# Nanobody replacements against an Hpt domain-containing protein

The target is an Hpt domain-containing protein from Pseudodesulfovibrio, and the sequence here may represent just one of its domains. The site is a helical surface that mixes hydrophobic and charged side chains.

Target sequence: MTRDLFDDKQFLASIAYDDELAVELIDAFLEDAPRRVRDLDAALEAGRAETAAKLSHSLKGMCGVVRSDSLSRLALEMEYAGREGRLDALREKFVRFTDALDQVAGLMTAFKREH

Starting nanobody (VHH): QVQLQESGGGLVMTGGSLRLSCAVSGRTLSDSGVAWFRQAPGKEREFVSGMRLSTGSTYSADSVKDRFTISRDKTKNTVYLQMNSLKPEDTAVYYCAAGILIFGLMEGRLGAGSYWGQGTQVTVSS

Co-folded model of the target and the binder:
Amino acid sequence: MTRDLFDDKQFLASIAYDDELAVELIDAFLEDAPRRVRDLDAALEAGRAETAAKLSHSLKGMCGVVRSDSLSRLALEMEYAGREGRLDALREKFVRFTDALDQVAGLMTAFKREH
Amino acid sequence: QVQLQESGGGLVMTGGSLRLSCAVSGRTLSDSGVAWFRQAPGKEREFVSGMRLSTGSTYSADSVKDRFTISRDKTKNTVYLQMNSLKPEDTAVYYCAAGILIFGLMEGRLGAGSYWGQGTQVTVSS
């Protein structure tokens, strides 16, 4: 569901309905996430499971701040796969993560227009 | 390591057509987007049209959506912008860009990890 991708009501509630802070957090997320994704892709290409797990953990935290259940769950699964050295499983979930991230970016763009 | 090279720009009369090419060299993300932006003299760079490579989904700005078509040749690692029914207001330097977050690209937000070409001039005369 769209709410699982980005729960804007829960997000606003988590920051006491501060619209300015909400836009700042979204802007930071949209700026930082592509860099993290590139780093994670590079780690997977190099076969560096521990690095991939650490980057997945960082992404999980970022996704939690902006209240994306879908992204947080995928990042957690990626983190566990990396900790267990299961790079093929991690890559599969990573592809799904980047697809969901693009959809979340669209929802966040729409959110910013309304606030 | 990733390079984008635009080509196909030039001078064309109102109502004419051009096809821009963006050749991508180097390694790209497995699931990234490619987009065209343009910048007219004295104006801010604006989104024109973009494509998410994993799905082939496209989006174009309202001002060009019925005249411009984005496409790609998977075998040549090249993205195209077919521009039809050109108008003087389409005059600009056109840039190819690559990154993730195609919807973010609609806001002109290719973050610090994005790649940009050097641009190709399109001039539409009356």

All structures and effects described here come from comparing computed predictions, and none is measured. Numbering runs sequentially along each chain, with no antibody scheme. Target residues are always marked as such, and all others belong to the binder.

Each variant is compared with its parent, the best design up to that point. The starting nanobody meets the target through R27 in CDR1, R52 in CDR2, and I100 to F103 and Y115 in CDR3.

## G111S

G111 lies in CDR3 and has no lasting contact with the target. The predicted annotation for G111S is strongly affinity-reducing, so the parent stays. The variant cannot be placed reliably on the target. The loop may need glycine's small size or backbone freedom here.

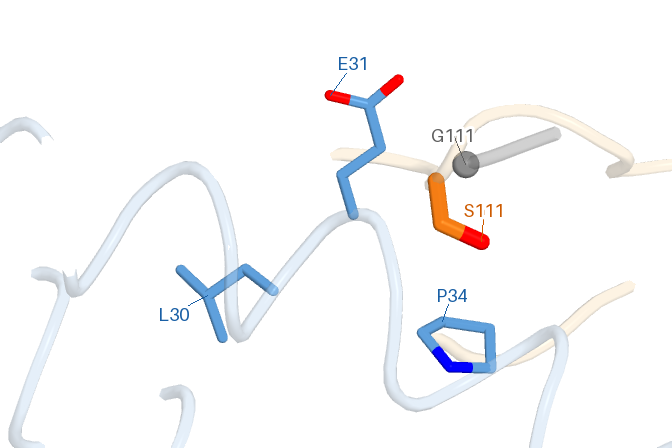
G111S overlaid on the parent's pose near target L30, E31 and P34, with the old side chain gray, the new one orange and target residues blue. In every panel, a dashed line is a polar contact in that particular model; only those that persist from model to model count as bonds in the text.

## A98G

A98, at the base of CDR3, also lacks a steady target partner. Should A98G be made, recognition is expected to deteriorate, and alanine is retained. No dependable pose emerges to explain the loss, though the methyl group may support the loop from within.

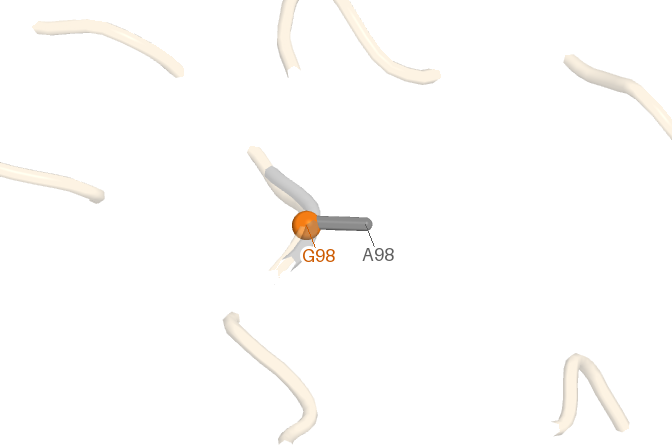
A98G overlaid on the parent's pose, with no target residue near enough to draw.

## L101Y/F103W

In CDR3, L101 rests against target P34 and L101. F103 lies against target A105 and G106, and its backbone hydrogen-bonds to target D102. Per the model, L101Y/F103W greatly impairs recognition, and the pair is dropped. Its placement is uncertain. The larger rings may crowd the interface, but this variant cannot separate their effects.

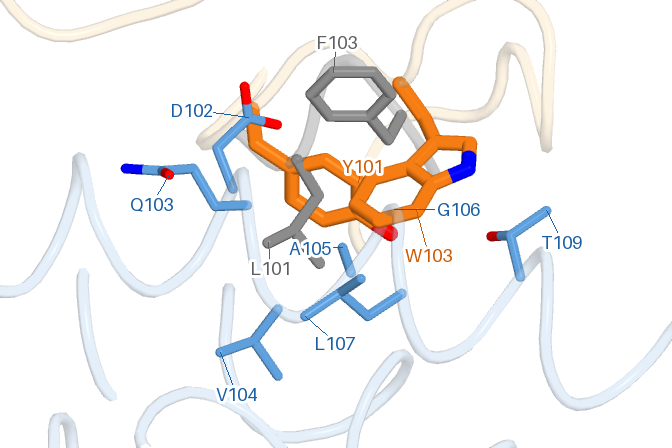
L101Y/F103W overlaid on the parent's pose, with target residues including D102, A105 and G106.

## I102G

I102 in CDR3 hydrogen-bonds to target D102 through its backbone. I102G is annotated as sharply lowering predicted affinity and is not kept. No convincing complex forms. Glycine could make the same backbone bond, so isoleucine may serve to hold the loop in shape.

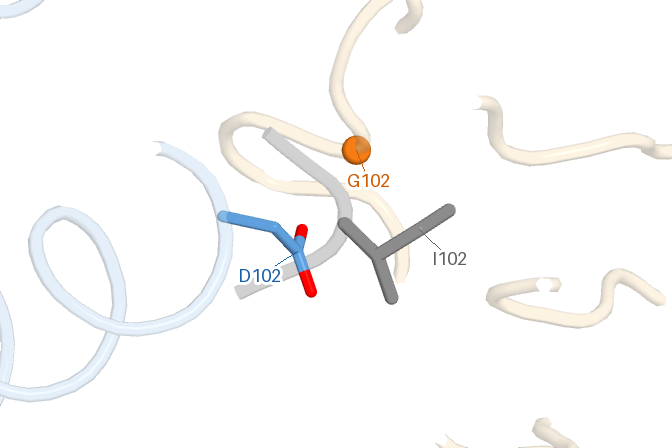
I102G beside target D102.

## I102G/G113Y

This variant replaces both I102, the backbone partner of target D102, and G113, a CDR3 residue that grazes target R38. With both changes, predicted recognition deteriorates severely, and the parent stands. The pose is unresolved, and the tyrosine evidently does not make up for I102G.

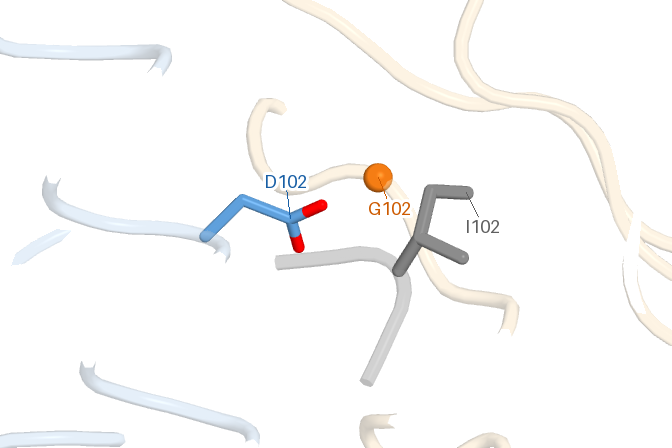
I102G from this pair, overlaid on the parent's pose beside target D102.

## I102R/Y115Q

I102 bonds through its backbone to target D102, while Y115 in CDR3 leans on target R38 and hydrogen-bonds to it. The model indicates that I102R/Y115Q greatly impairs recognition, so neither is adopted. There is no trustworthy pose to inspect. A disturbed loop, the missing aromatic ring or both could be responsible.

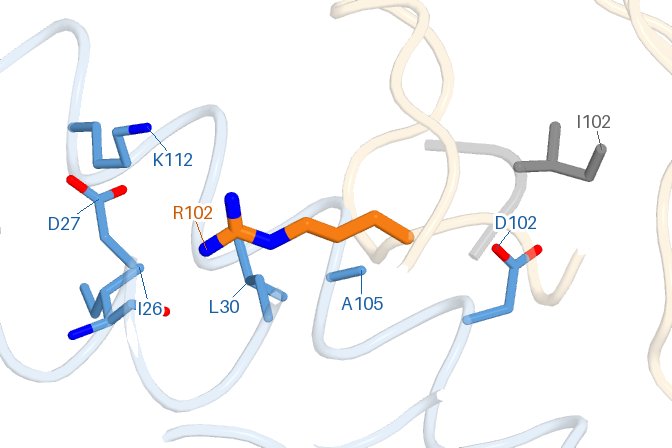
I102R overlaid on the parent's pose, with target residues including D27, L30 and D102.

## R52S/Y115E

R52 in CDR2 forms salt bridges with target D99 and D102 and hydrogen-bonds to the backbone of target T98. Y115 engages target R38. The computed annotation for R52S/Y115E is strongly affinity-reducing, and the parent is unchanged. The variant finds no reliable placement. Serine lacks the charge and reach that suit the acidic patch, although Y115E may share the blame.

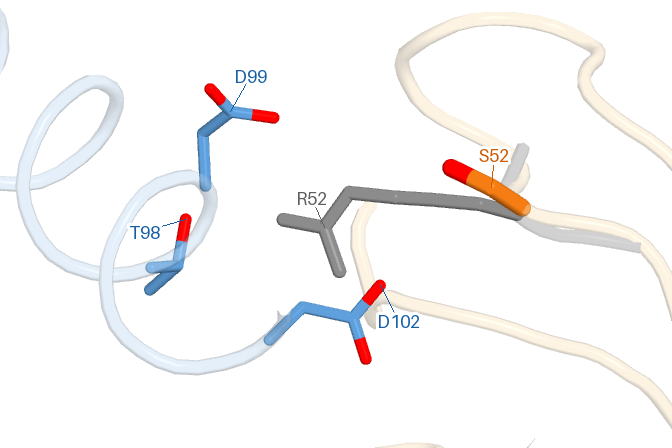
R52S overlaid on the parent's pose near target T98, D99 and D102.

## L101G

L101 makes hydrophobic contact with target P34 and L101. Should it become glycine, recognition is predicted to fall steeply, so leucine stays. No pose is well supported. Removing the side chain probably leaves a hydrophobic patch unfilled and loosens the loop.

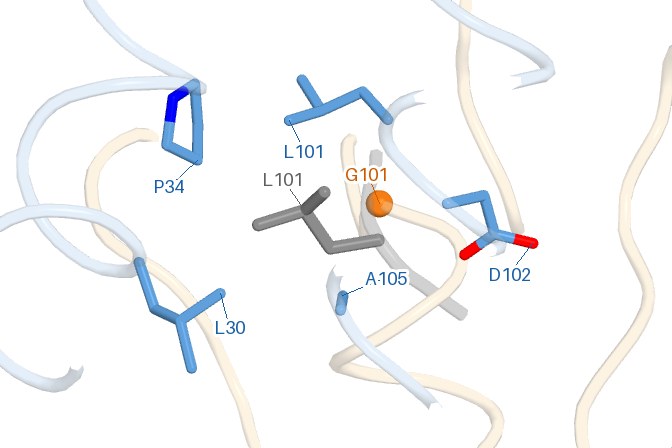
L101G overlaid on the parent's pose near target L30, P34, L101, D102 and A105.

## F103R/G113Q

F103 covers target A105 and G106, and G113 only brushes target R38. According to the model, F103R/G113Q severely impairs recognition, and the pair is set aside. The geometry of the complex is uncertain. Arginine may be a poor match for the nonpolar surface under the ring, but its effect is not isolated.

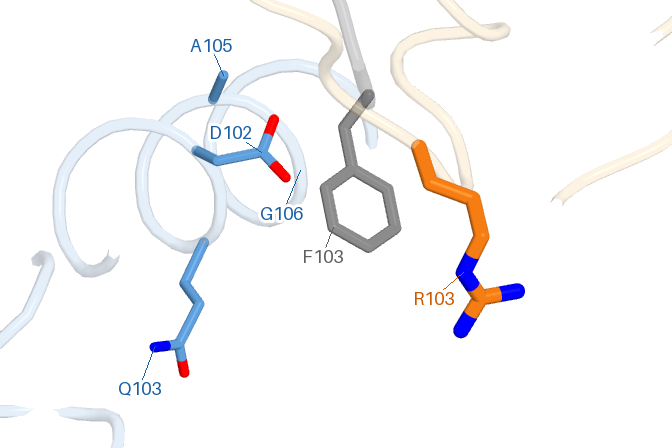
F103R overlaid on the parent's pose near target D102, Q103, A105 and G106.

## L29H

L29 in CDR1 has no persistent target contact in this parent. L29H is annotated as reducing predicted affinity and is not carried forward. With no reliable pose, the contacts offer no explanation.

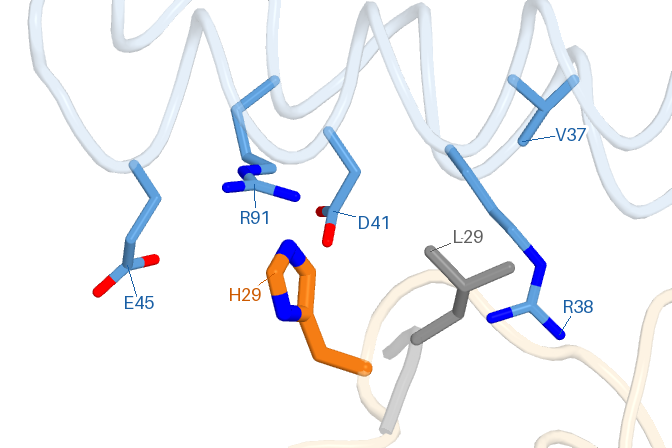
L29H overlaid on the parent's pose near target V37, R38, D41, E45 and R91.

## G104E

G104 follows the hydrophobic stretch of CDR3 and makes no steady contact with the target. Should G104E be made, recognition is predicted to improve greatly, and this variant becomes the parent.

E104 forms a salt bridge with target R38 and lies against target P34. The pose shifts, bringing R52 against target T98, T55 against target D99 and I100 against target R38, while R52 loses its hydrogen bond to the backbone of target T98. The gain likely comes from pairing a carboxylate with the target's arginine, along with the altered fit.

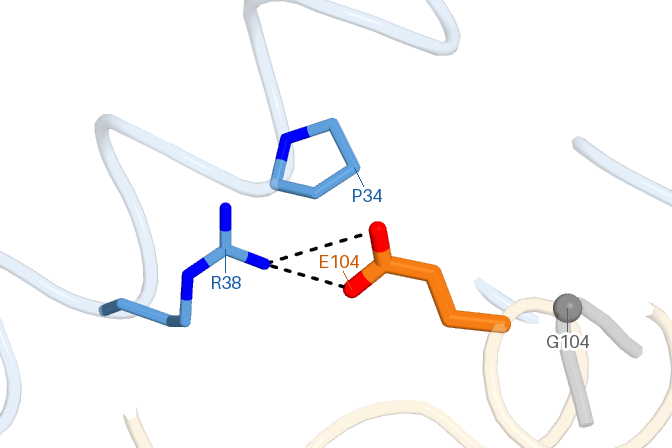
G104E near target P34 and R38, with the previous binder overlaid on the new pose.

## D31S/S32Q

In CDR1, D31 forms a salt bridge with target R91 and touches target V95, while sitting near the like charge of target D41. S32 has no steady partner. Per the model, D31S/S32Q enhances recognition, and both replacements join G104E in the parent.

S31 makes no lasting contact, and Q32 now meets target V95. L29 settles against target R91 and V95, and S30 hydrogen-bonds to target D41. In exchange, R27 loses its salt bridges with target D41 and E45, and I100 leaves target R38. Relief of charge repulsion and better CDR1 packing are both plausible causes, and neither replacement can be credited alone.

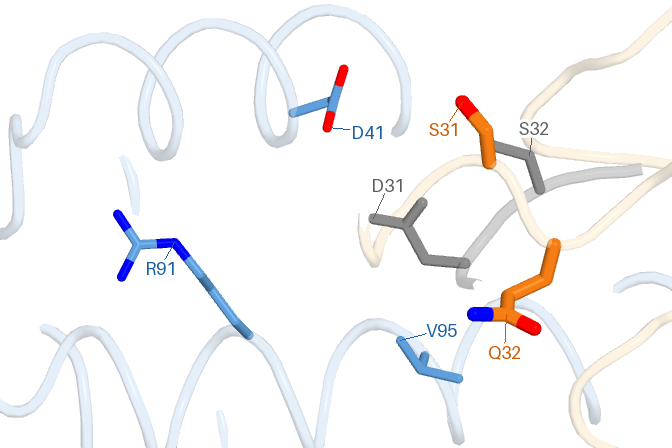
D31S/S32Q with target D41, R91 and V95.

## G111A

G111 still has no steady target contact in the updated parent. The predicted annotation for G111A is strongly affinity-reducing, so glycine remains. A111 grazes target R38, I100 regains contact with that arginine, and L29 loses target V95. These small changes hardly explain so large a loss, which, as with serine, suggests a backbone preference for glycine.

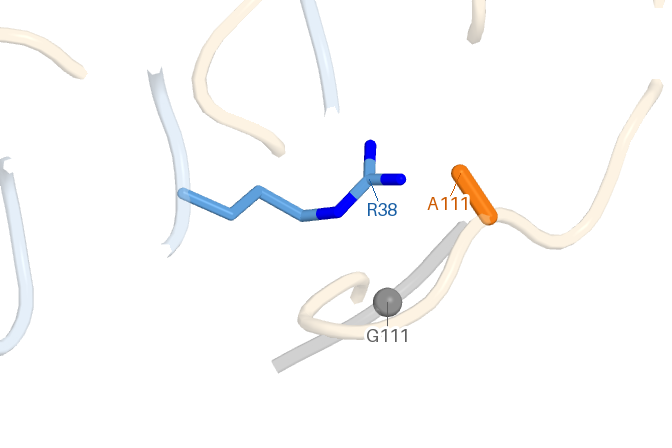
G111A beside target R38.

## R52L/L101H

R52 now hydrogen-bonds to target T98 and pairs with target D99 and D102. L101 nestles among target P34, V37, T98, L101 and D102. If both are replaced, recognition is expected to deteriorate sharply, and the parent is kept. No dependable pose results. Losing the positive charge and putting a polar ring in a largely hydrophobic spot could each contribute.

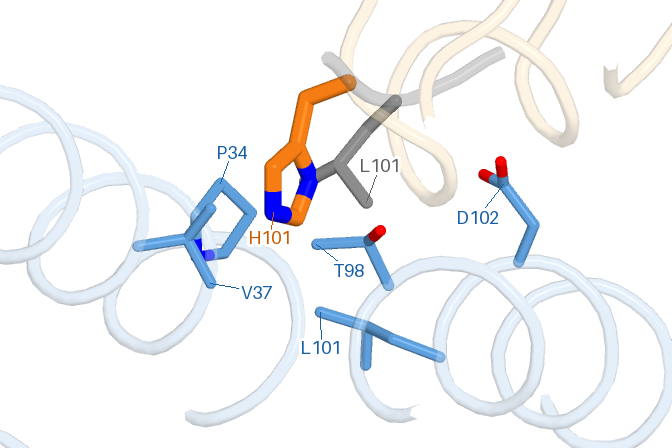
L101H overlaid on the parent's pose among target P34, V37, T98, L101 and D102.

## G111E

Here glutamate replaces G111, which has no regular target partner. The model suggests that G111E impairs recognition, and it is not adopted. E111 forms a salt bridge with target R38, but L29 loses target R91 and V95, and S30 loses its bond to target D41. The charge pair may partly offset the cost of replacing glycine, which would fit a milder loss than with serine or alanine.

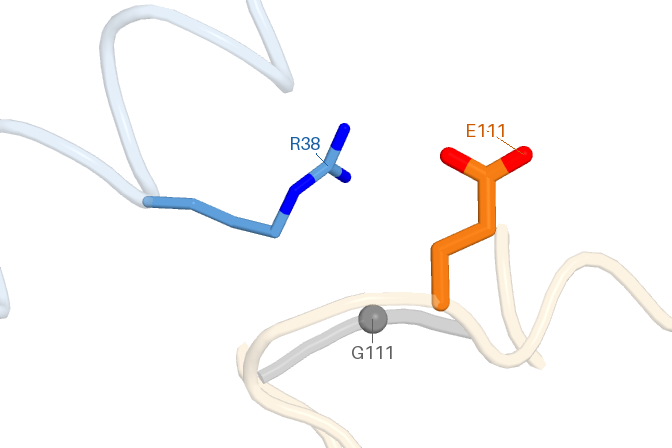
G111E beside target R38.

## F103L/R109N

In this parent, F103 contacts target L30, P34, D102 and A105, and R109 in CDR3 just reaches target L30. F103L/R109N is annotated as greatly reducing predicted affinity and is discarded. L103 keeps the backbone bond to target D102 and touches target P34, L101 and A105, but no longer packs against target L30 or D102. N109 has no steady contact. Leucine may cover this surface less well than the ring, though R109N could also matter.

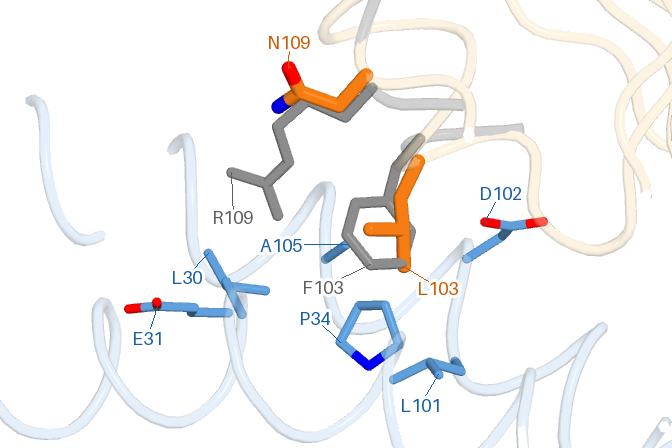
F103L/R109N with target L30, E31, P34, L101, D102 and A105.

## A112S

A112 in CDR3 makes glancing contact with target R38. Should A112S be made, modelled recognition deteriorates, so alanine stays. The S112 backbone hydrogen-bonds to target R38 and I100 also meets that arginine, while L29 loses target V95. The added bond may not repay the disturbed CDR1 packing.

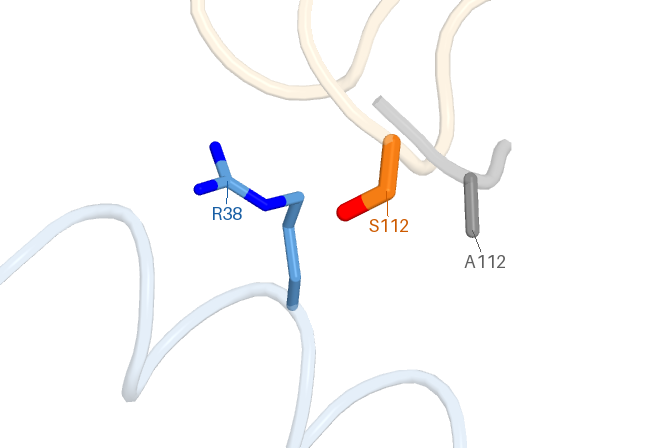
A112S beside target R38.

## L101Y

L101, seated among target P34, V37, T98, L101 and D102, now becomes tyrosine with no accompanying replacement. Per the model, L101Y greatly impairs recognition, and the parent stands. Y101 lies against target V37, R38 and T98 and hydrogen-bonds to target D41. The pose shifts, parting L29 and Q32 from target V95 and I100 from target D41. Tyrosine probably does not fit the space that leucine fills.

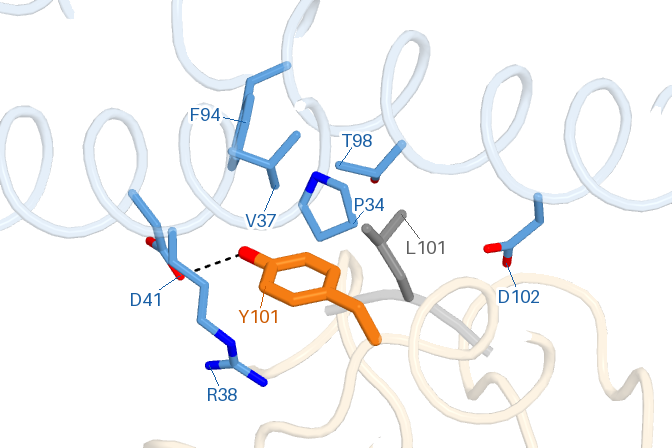
L101Y with target P34, V37, R38, D41, F94, T98 and D102.

## The final design: D31S/S32Q/G104E

The best design overall carries D31S/S32Q/G104E. It is predicted to bind far better than the starting nanobody, and its interface is modelled with confidence.

Final sequence: QVQLQESGGGLVMTGGSLRLSCAVSGRTLSSQGVAWFRQAPGKEREFVSGMRLSTGSTYSADSVKDRFTISRDKTKNTVYLQMNSLKPEDTAVYYCAAGILIFELMEGRLGAGSYWGQGTQVTVSS

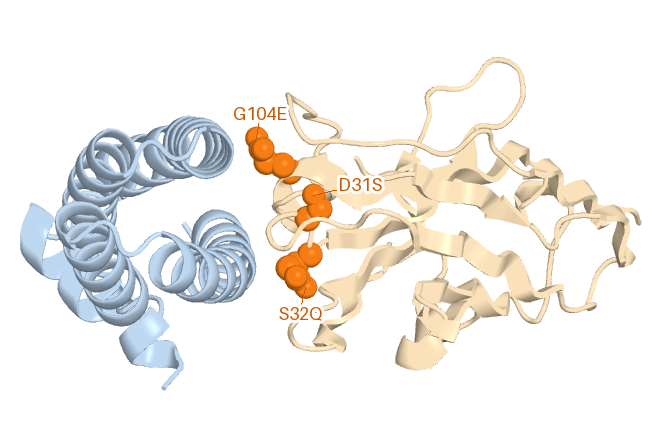
The whole final complex, with the target pale blue, the binder pale orange and the D31S/S32Q/G104E side chains as orange spheres.

## What this target wants from a binder

The predictions favor a hydrophobic CDR3 center flanked by complementary charges. Leucine at 101 fits among target P34, V37 and L101, where glycine and tyrosine both fare badly. F103 covers target L30 and A105, and the backbones of I102 and F103 bond to target D102. An aromatic ring of phenylalanine's size appears preferred at 103, though the evidence comes only from paired replacements.

On one flank, glutamate at 104 pairs with target R38 and gives the clearest predicted gain. On the other, R52 supplies a long, positive side chain for target D99 and D102, supported by S54 and T55, although it too is never replaced alone. In CDR1, the predictions favor the neutral S31 and Q32 together, with L29 and Q32 against target V95 and S30 bonded to target D41.

They disfavor any tested side chain at G111 and glycine at A98 or I102, positions that probably shape the loop. They also caution against gaining a polar bond at the expense of existing packing: G111E, A112S and L101Y each add one, yet each separates L29 from target V95 and lowers predicted affinity.